User: The target is the molybdopterin synthase sulfur carrier subunit from Bacillota: MINVLFFAAIREEAGVEQVTVDKQDITVKELKEYVQETYKLSSLKQTMTAVNEEFVTDEETIGTGDTVAFIPPVSGG

The starting binder is a nanobody: QVQLVESGGGLVQAGASLRLSCAASGSTFDGILGLYGWYRQAPGKQRELVAAIIVGTDSTNYADSVKGRFTISRDRAKNMVYLQMNSLKPEDTAVYYCNFRWYSLDDEYDSWGQGTQVTVSS

Modelled complex:
């Protein structure tokens, strides 16, 4: 299970603060695509991504137990 | 509440370096994610992210346009945030703002400094 935190305008679009995703060993890019489709979100391509409070690129692999935060480049949406 | 004061801006020639400083003061945050950032805004343009640093880990992120030229860093003891800007270009001309953001599951907060002007002449 991967924990995904939604902040700011992303949280408003999703309608929830966090979700769990039953996937493992996927890239950040793949996770972005999955949550965009599943929760009908605007593109996350411009968001910063942190895994366990560390900034990562879209190529980073995410595993079970990781916490992923999508952070918009501007606060407040 | 966090208060932010920037300094270090100025007029320089293309290719020069500058170091911006941001003095942060106020209460510590209680949330799940906090970060400092440097943003910039040129006349007639939207404010854009330049660099960010995560409070808990000092992990950094940069806009593509500044990667390899700019470095964000912190002095935790002095509660200072810095932006080292090398190989400056005319397109780096902007007002630079220090920003603090934090997030919890229920709430979010951000604070901005007043800005410092950086002008790069060709």

How does it sit on the target?

Model: Every structure and outcome here is a computer prediction, with nothing measured at the bench. Numbering runs sequentially along each chain, without an antibody scheme.

The binder's CDR2 lies along target E53, E54 and F55, with T57 and S59 hydrogen bonding to the target backbone. In CDR1, I32 and L33 rest against target F7 and I71. CDR3 meets target F7, A8 and R11, while its R101 and framework Y39 bond to the backbone at target P72 and P73. This is our first working design.

User: Do L33N and N61I together make it a worse binder?

Model: Yes, it is predicted to bind far worse. Binder residue 33 leaves target I71 for E54, and residue 61 gives up target M48 and F55 for target T57. The pose shifts, and binder A52 and I54 lose contacts too. Putting a polar group where leucine meets a hydrophobic surface may hurt, but either substitution could be responsible.

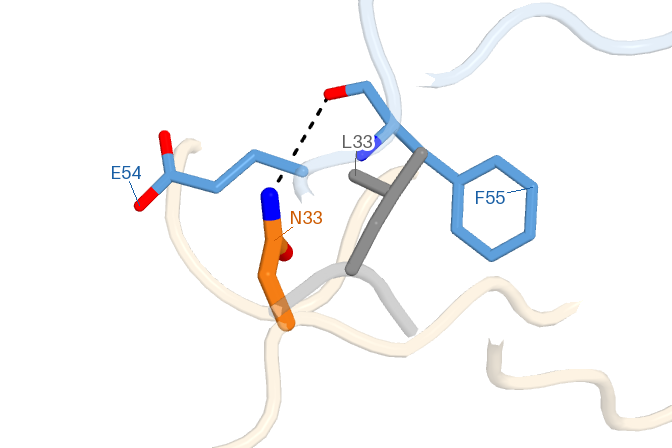
L33N near target E54 and F55, with the old binder laid onto the new pose; old side chains are gray, new ones orange and target residues blue. Only one of the repeated predictions is pictured each time, with dashes for its possible hydrogen bonds; only those that persist from model to model count as bonds in the text.

User: Do T57Q and Y103R leave the target bound more firmly?

Model: No, less firmly, by prediction. Binder Q57 lacks threonine's hydrogen bond to the target E53 backbone. R103 keeps target F7 and bonds to the backbone of F6 and E17, but brings positive charge near target R11, whose bonds to binder S104 and L105 disappear. Both changes plausibly cost something.

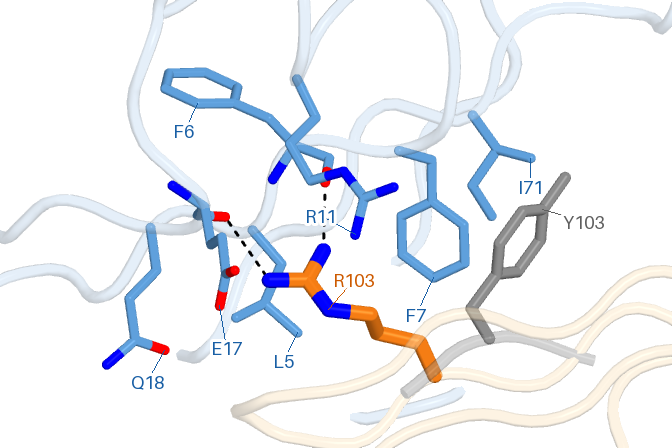
Y103R with target F6, F7, R11 and E17.

User: Is the pair L33I and N61I neutral for binding?

Model: No, it is predicted to be highly detrimental. The variant has no reliable pose, so nothing can be said about what replaces binder L33 on target I71, or N61 on target M48 and F55. N61I is common to two poor variants, which makes it a suspect without proving the case.

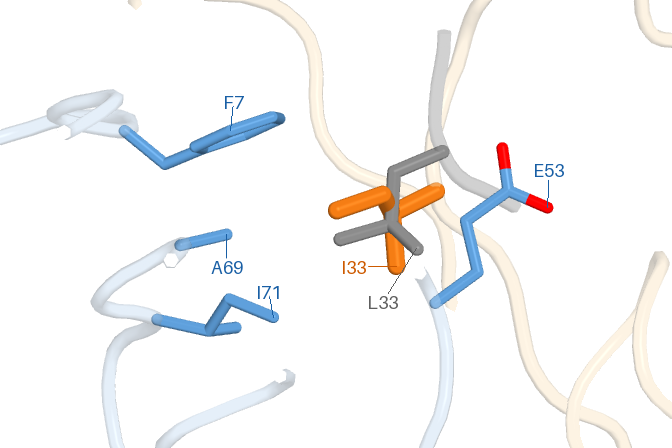
L33I with target F7, E53, A69 and I71.

User: Do G56I and S59K reduce the binder's hold?

Model: Yes, the predicted hold is greatly reduced, and the binder cannot be placed with confidence. In the working design, G56 only grazes target E53, while S59 lies against target E54 and bonds to the F55 backbone. Lysine might seem to suit these glutamates, but it may be too long for serine's place.

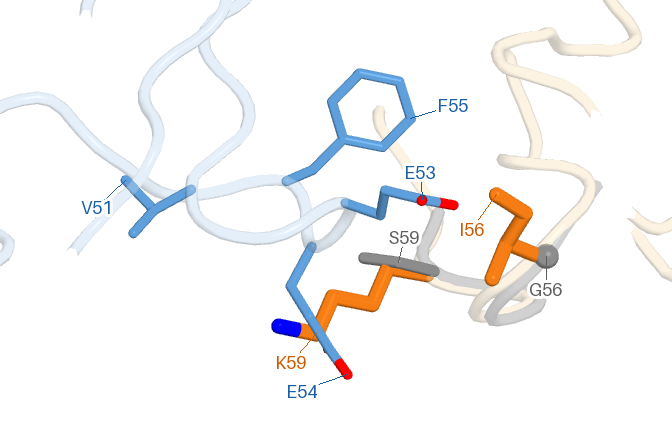
S59K and G56I near target E53, E54 and F55, with the variant laid onto the earlier pose.

User: Is the binder worse with A52R and D107A?

Model: Yes, far worse in the prediction, with no dependable pose. Binder A52 normally sits against target F55, whereas D107 only brushes target R11. Crowding from a long, charged arginine at that hydrophobic contact is the likelier explanation, though the substitutions are not separated.

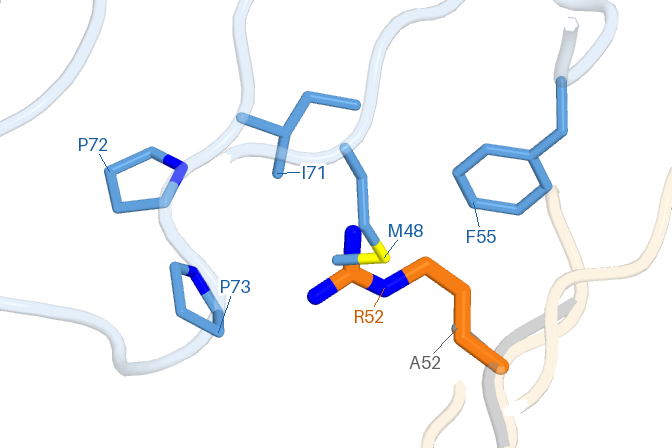
A52R near target M48, F55 and I71, with the variant laid onto the earlier pose.

User: Is the target held more firmly with S59R and L105V?

Model: No, it is expected to be held much less firmly. Binder R59 forms a salt bridge with target E54 but loses serine's bond to the F55 backbone. V105 loses the backbone bond to target R11 and only skims R11 and E17. The new charge pair apparently cannot make up for these losses.

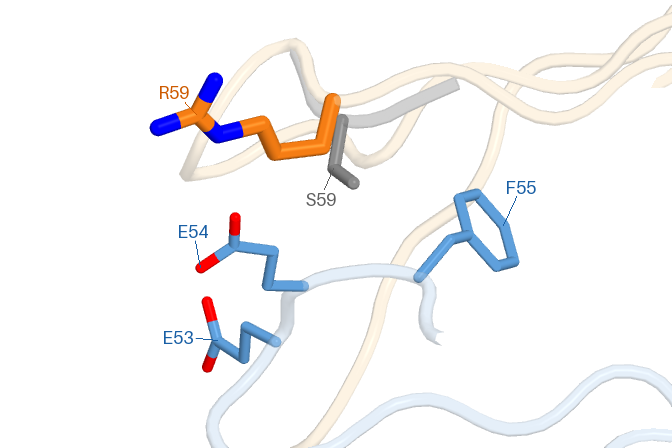
S59R with target E53, E54 and F55.

User: Are S59F and N61S a neutral change?

Model: No, the modelled effect is strongly detrimental, and no trustworthy pose emerges. Phenylalanine at binder 59 has no hydroxyl to offer the target F55 backbone, and serine at 61 has less reach toward target M48 and F55. Disturbing both neighbors of F55 may be too much.

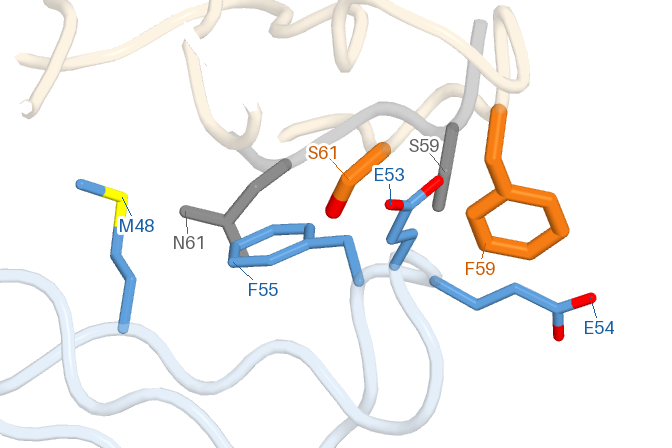
S59F and N61S with target M48, E53, E54 and F55.

User: Does I54Q weaken the hold?

Model: Yes, the computed hold is much weaker. Binder I54 lies across target E53, E54 and F55. Glutamine adds a hydrogen bond to the E53 backbone but loses E54, and binder S104 lets go of target R11. This substitution stands alone, suggesting that a branched hydrophobic side chain is worth more here than an extra polar bond.

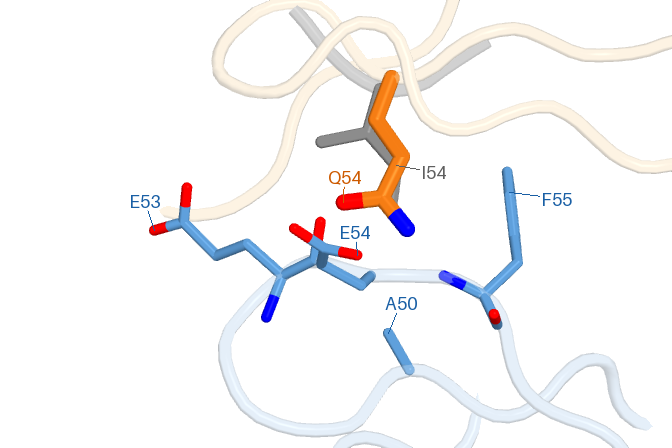
I54Q with target A50, E53, E54 and F55.

User: Does L33V make a worse binder?

Model: No, it is predicted to bind about the same. Binder residue 33 trades target I71 for F7, one hydrophobic partner for another. That tolerance adds to the suspicion that N61I hurts in the earlier pairs. The working design keeps L33.

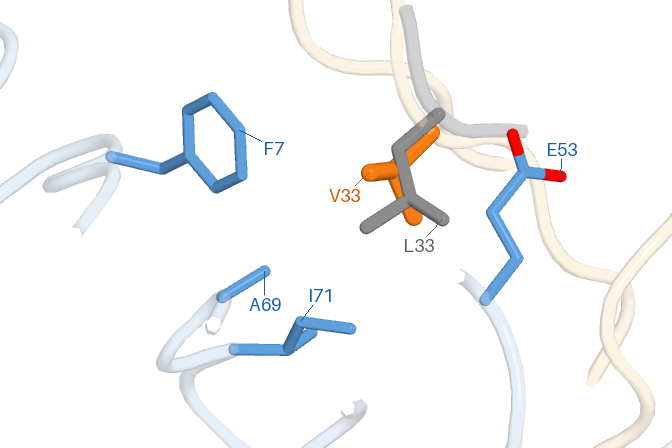
L33V with target F7, E53, A69 and I71.

User: Do G56Y and T57R bind the target more firmly?

Model: No, the prediction is less firmly. Binder Y56 makes only glancing contact with target E53, just as glycine does. R57 stays against target E53 and E54 but forms no salt bridge and loses the backbone hydrogen bond, a loss it shares with Q57. Binder L105 also loses its bond to target R11.

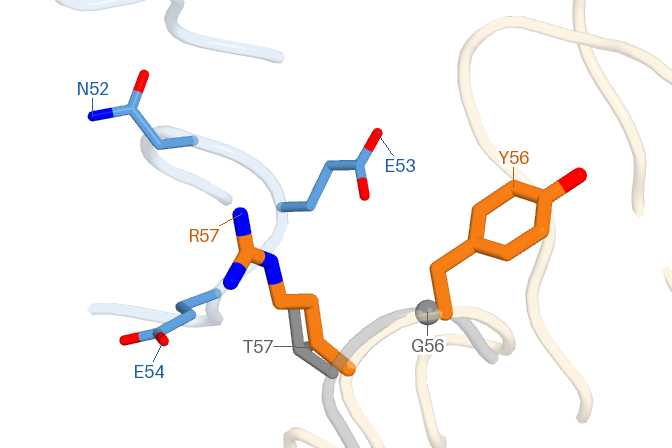
T57R and G56Y with target N52, E53 and E54.

User: Is the combination of S104D and D106F neutral?

Model: Yes, it is predicted to be roughly neutral. Binder residue 104 loses its backbone bond to target R11. Meanwhile, F106 removes a negative charge near target E17, settles against L5, F7 and E17, and makes a backbone bond with target A8. Gain and loss may cancel, and neither substitution is kept.

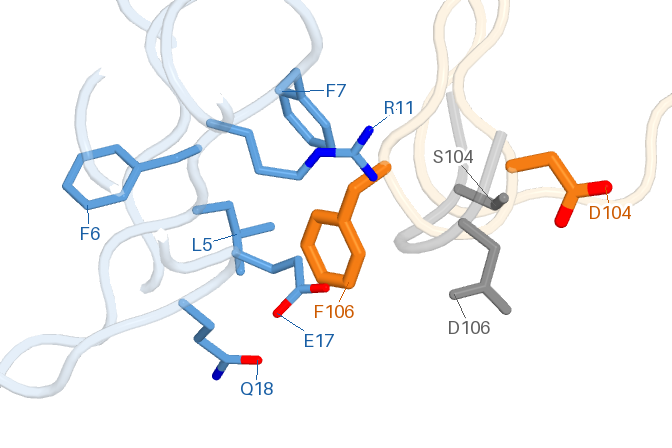
D106F and S104D near target L5, F7, R11 and E17, with the old binder laid onto the new pose.

User: Do G56I and S59G loosen the hold?

Model: Yes, the expected hold is far looser, with no convincing pose. Glycine removes the binder side chain that meets target E54 and the F55 backbone, while isoleucine adds bulk near target E53. Both larger and smaller replacements for S59 fare badly, pointing to serine's particular fit, although each comes with a second substitution.

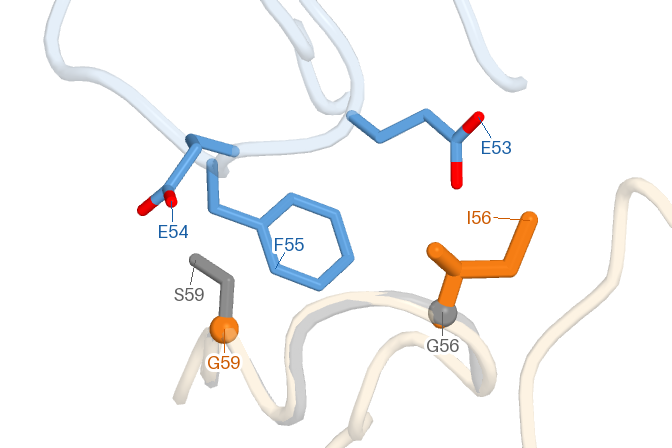
S59G and G56I near target E53, E54 and F55, with the variant laid onto the earlier pose.

User: Is it a worse binder with L35S and I54L?

Model: Yes, it is modelled as binding worse. Binder residue 35 loses its faint contact with target M48. L54 retains target E53, E54 and F55, yet binder S104 and L105 lose their bonds to target R11. Altered shape at 54 or lost bulk at 35 may move the binder, but the local contacts do not settle which.

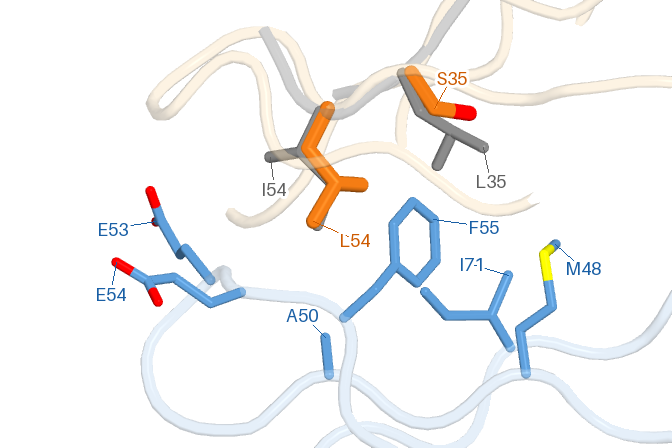
I54L and L35S with target M48, E53, E54, F55 and I71.

User: Does T57Y leave the target more firmly bound?

Model: No, less firmly, according to the prediction. Tyrosine only skirts target N52, E53 and E54, losing threonine's close fit and its bond to the E53 backbone. Binder L105 loses its bond to target R11 as well. Glutamine, arginine and tyrosine all miss the E53 bond, so position 57 seems to need threonine's short reach.

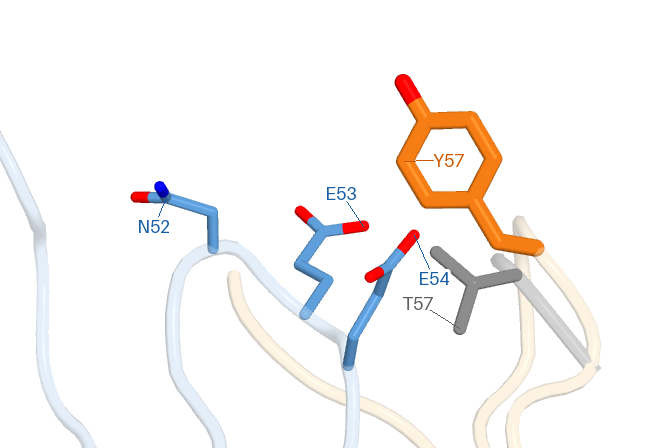
T57Y with target N52, E53 and E54.

User: Are G56R and L105I neutral together?

Model: No, they are predicted to be beneficial, and this variant becomes the working design. Where glycine hardly reaches target E53, binder R56 lies against it and forms a salt bridge. S59 also gains a hydrogen bond to target E54. I105 loses the backbone bond to target R11 and makes only light contacts, so the arginine is the likelier source of the gain.

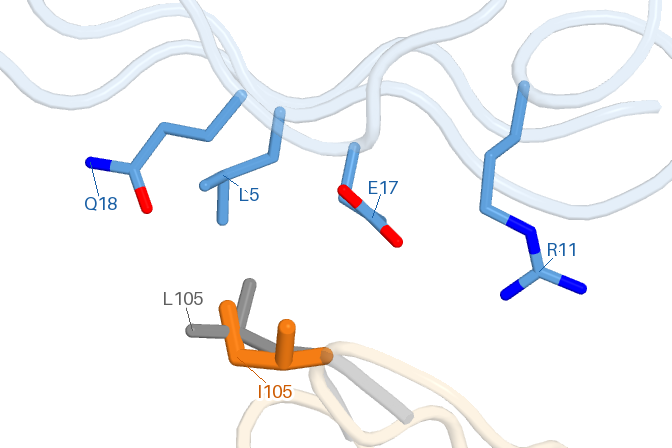
L105I with target L5, R11, E17 and Q18.

User: Does I105L, restoring the leucine, reduce the hold?

Model: No, the predicted hold becomes firmer, and this is the new working design. Binder L105 rests against target E17, which isoleucine only brushes, and Y103 gains target I71, though E108 loses its bond to the target A8 backbone. Leucine's branching farther from the backbone may fit better. G56R is now the only difference from the start, which isolates its benefit.

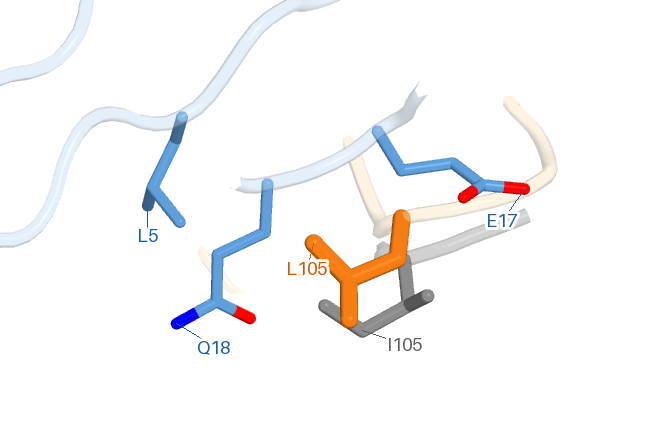
I105L with target L5, E17 and Q18.

User: Do A52N and Y103D make a worse binder?

Model: Yes, predicted binding is far worse. Binder N52 keeps alanine's contacts with target M48 and F55, but binder N61 loses M48. D103 keeps target F7, loses I71, and gains a bond to the A8 backbone and a salt bridge with R11. Placing polar groups against two hydrophobic patches may cost more than those bonds return.

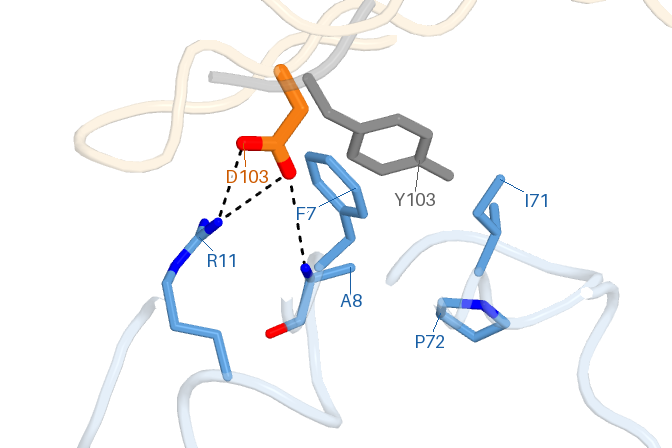
Y103D with target F7, A8, R11, I71 and P72.

User: Is the target bound more firmly with D106V and D110H?

Model: Yes, more firmly in the prediction, and both join the working design. Binder residue 106 only grazes target R11 before and after, and 110 has no lasting contact either way. Elsewhere, binder T57 gains target E54 and Y103 gains A8, while L35 loses F55 and Y103 loses I71. These contacts do not explain the gain; removing two negative charges near an acidic target may help.

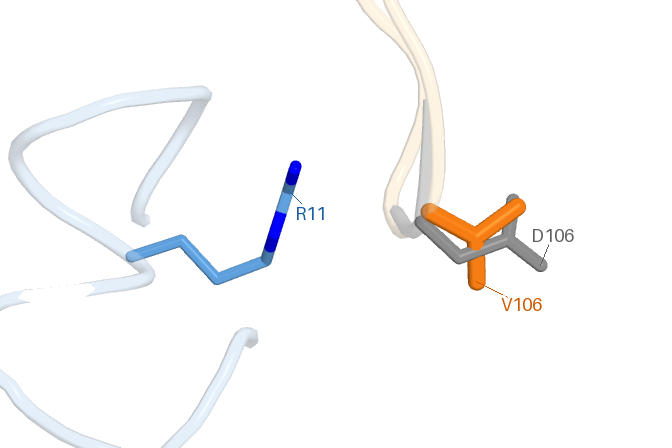
D106V with target R11.

User: Is Y103L neutral?

Model: No, it is computed to be detrimental. Binder Y103 spans target F7, A8 and P72, whereas leucine reaches only F7. Binder I54 and T57 also lose target E54. Hydrophobicity alone seems insufficient, and the broad ring probably matters, consistent with the arginine and aspartate variants.

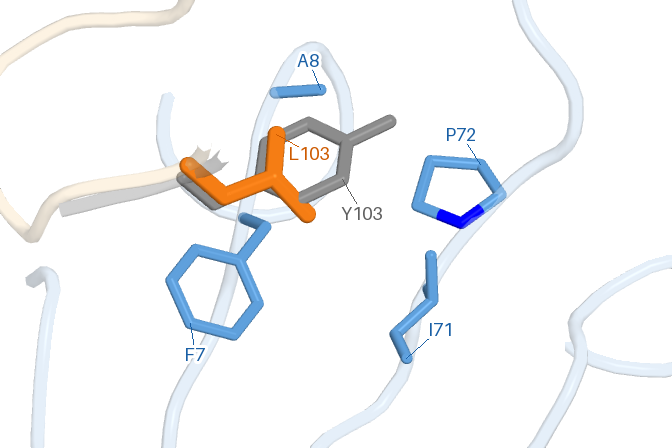
Y103L with target F7, A8, I71 and P72.

User: Which design is best overall?

Model: The one carrying G56R, D106V and D110H, which has a confidently modelled interface and is predicted to bind far better than the start: QVQLVESGGGLVQAGASLRLSCAASGSTFDGILGLYGWYRQAPGKQRELVAAIIVRTDSTNYADSVKGRFTISRDRAKNMVYLQMNSLKPEDTAVYYCNFRWYSLVDEYHSWGQGTQVTVSS

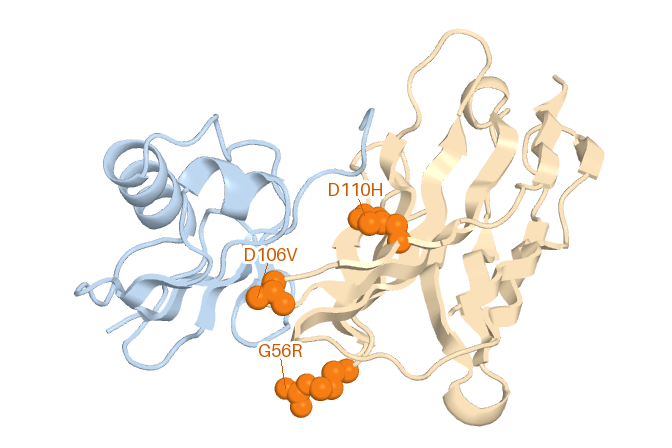
The final complex, with the target pale blue, the binder pale orange and the side chains that differ from the start as orange spheres.

User: What does this target want from a binder?

Model: The predictions favor a closely fitted CDR2 along target E53, E54 and F55. That means hydrophobic I54 across all three, short hydroxyl side chains at 57 and 59 bonding to the target backbone, and R56 pairing with E53. Keeping A52 and N61 against target M48 and F55 also looks preferable, though the evidence for these and S59 comes from paired substitutions.

Around target F7, they favor leucine or valine at binder 33 and aromatic Y103, with L105 reaching target R11 and E17. Replacing the aspartates at 106 and 110 helps as a pair. Binder R101 bonds to the target P72 backbone and E108 pairs with R11, but neither is varied.

They argue against long or bulky side chains at 57 and 59, polar replacements at 52 and 54, and giving up the ring at 103. A new salt bridge appears useful when it adds to the existing fit, as at 56, and insufficient when it comes at the expense of a backbone bond or hydrophobic contact.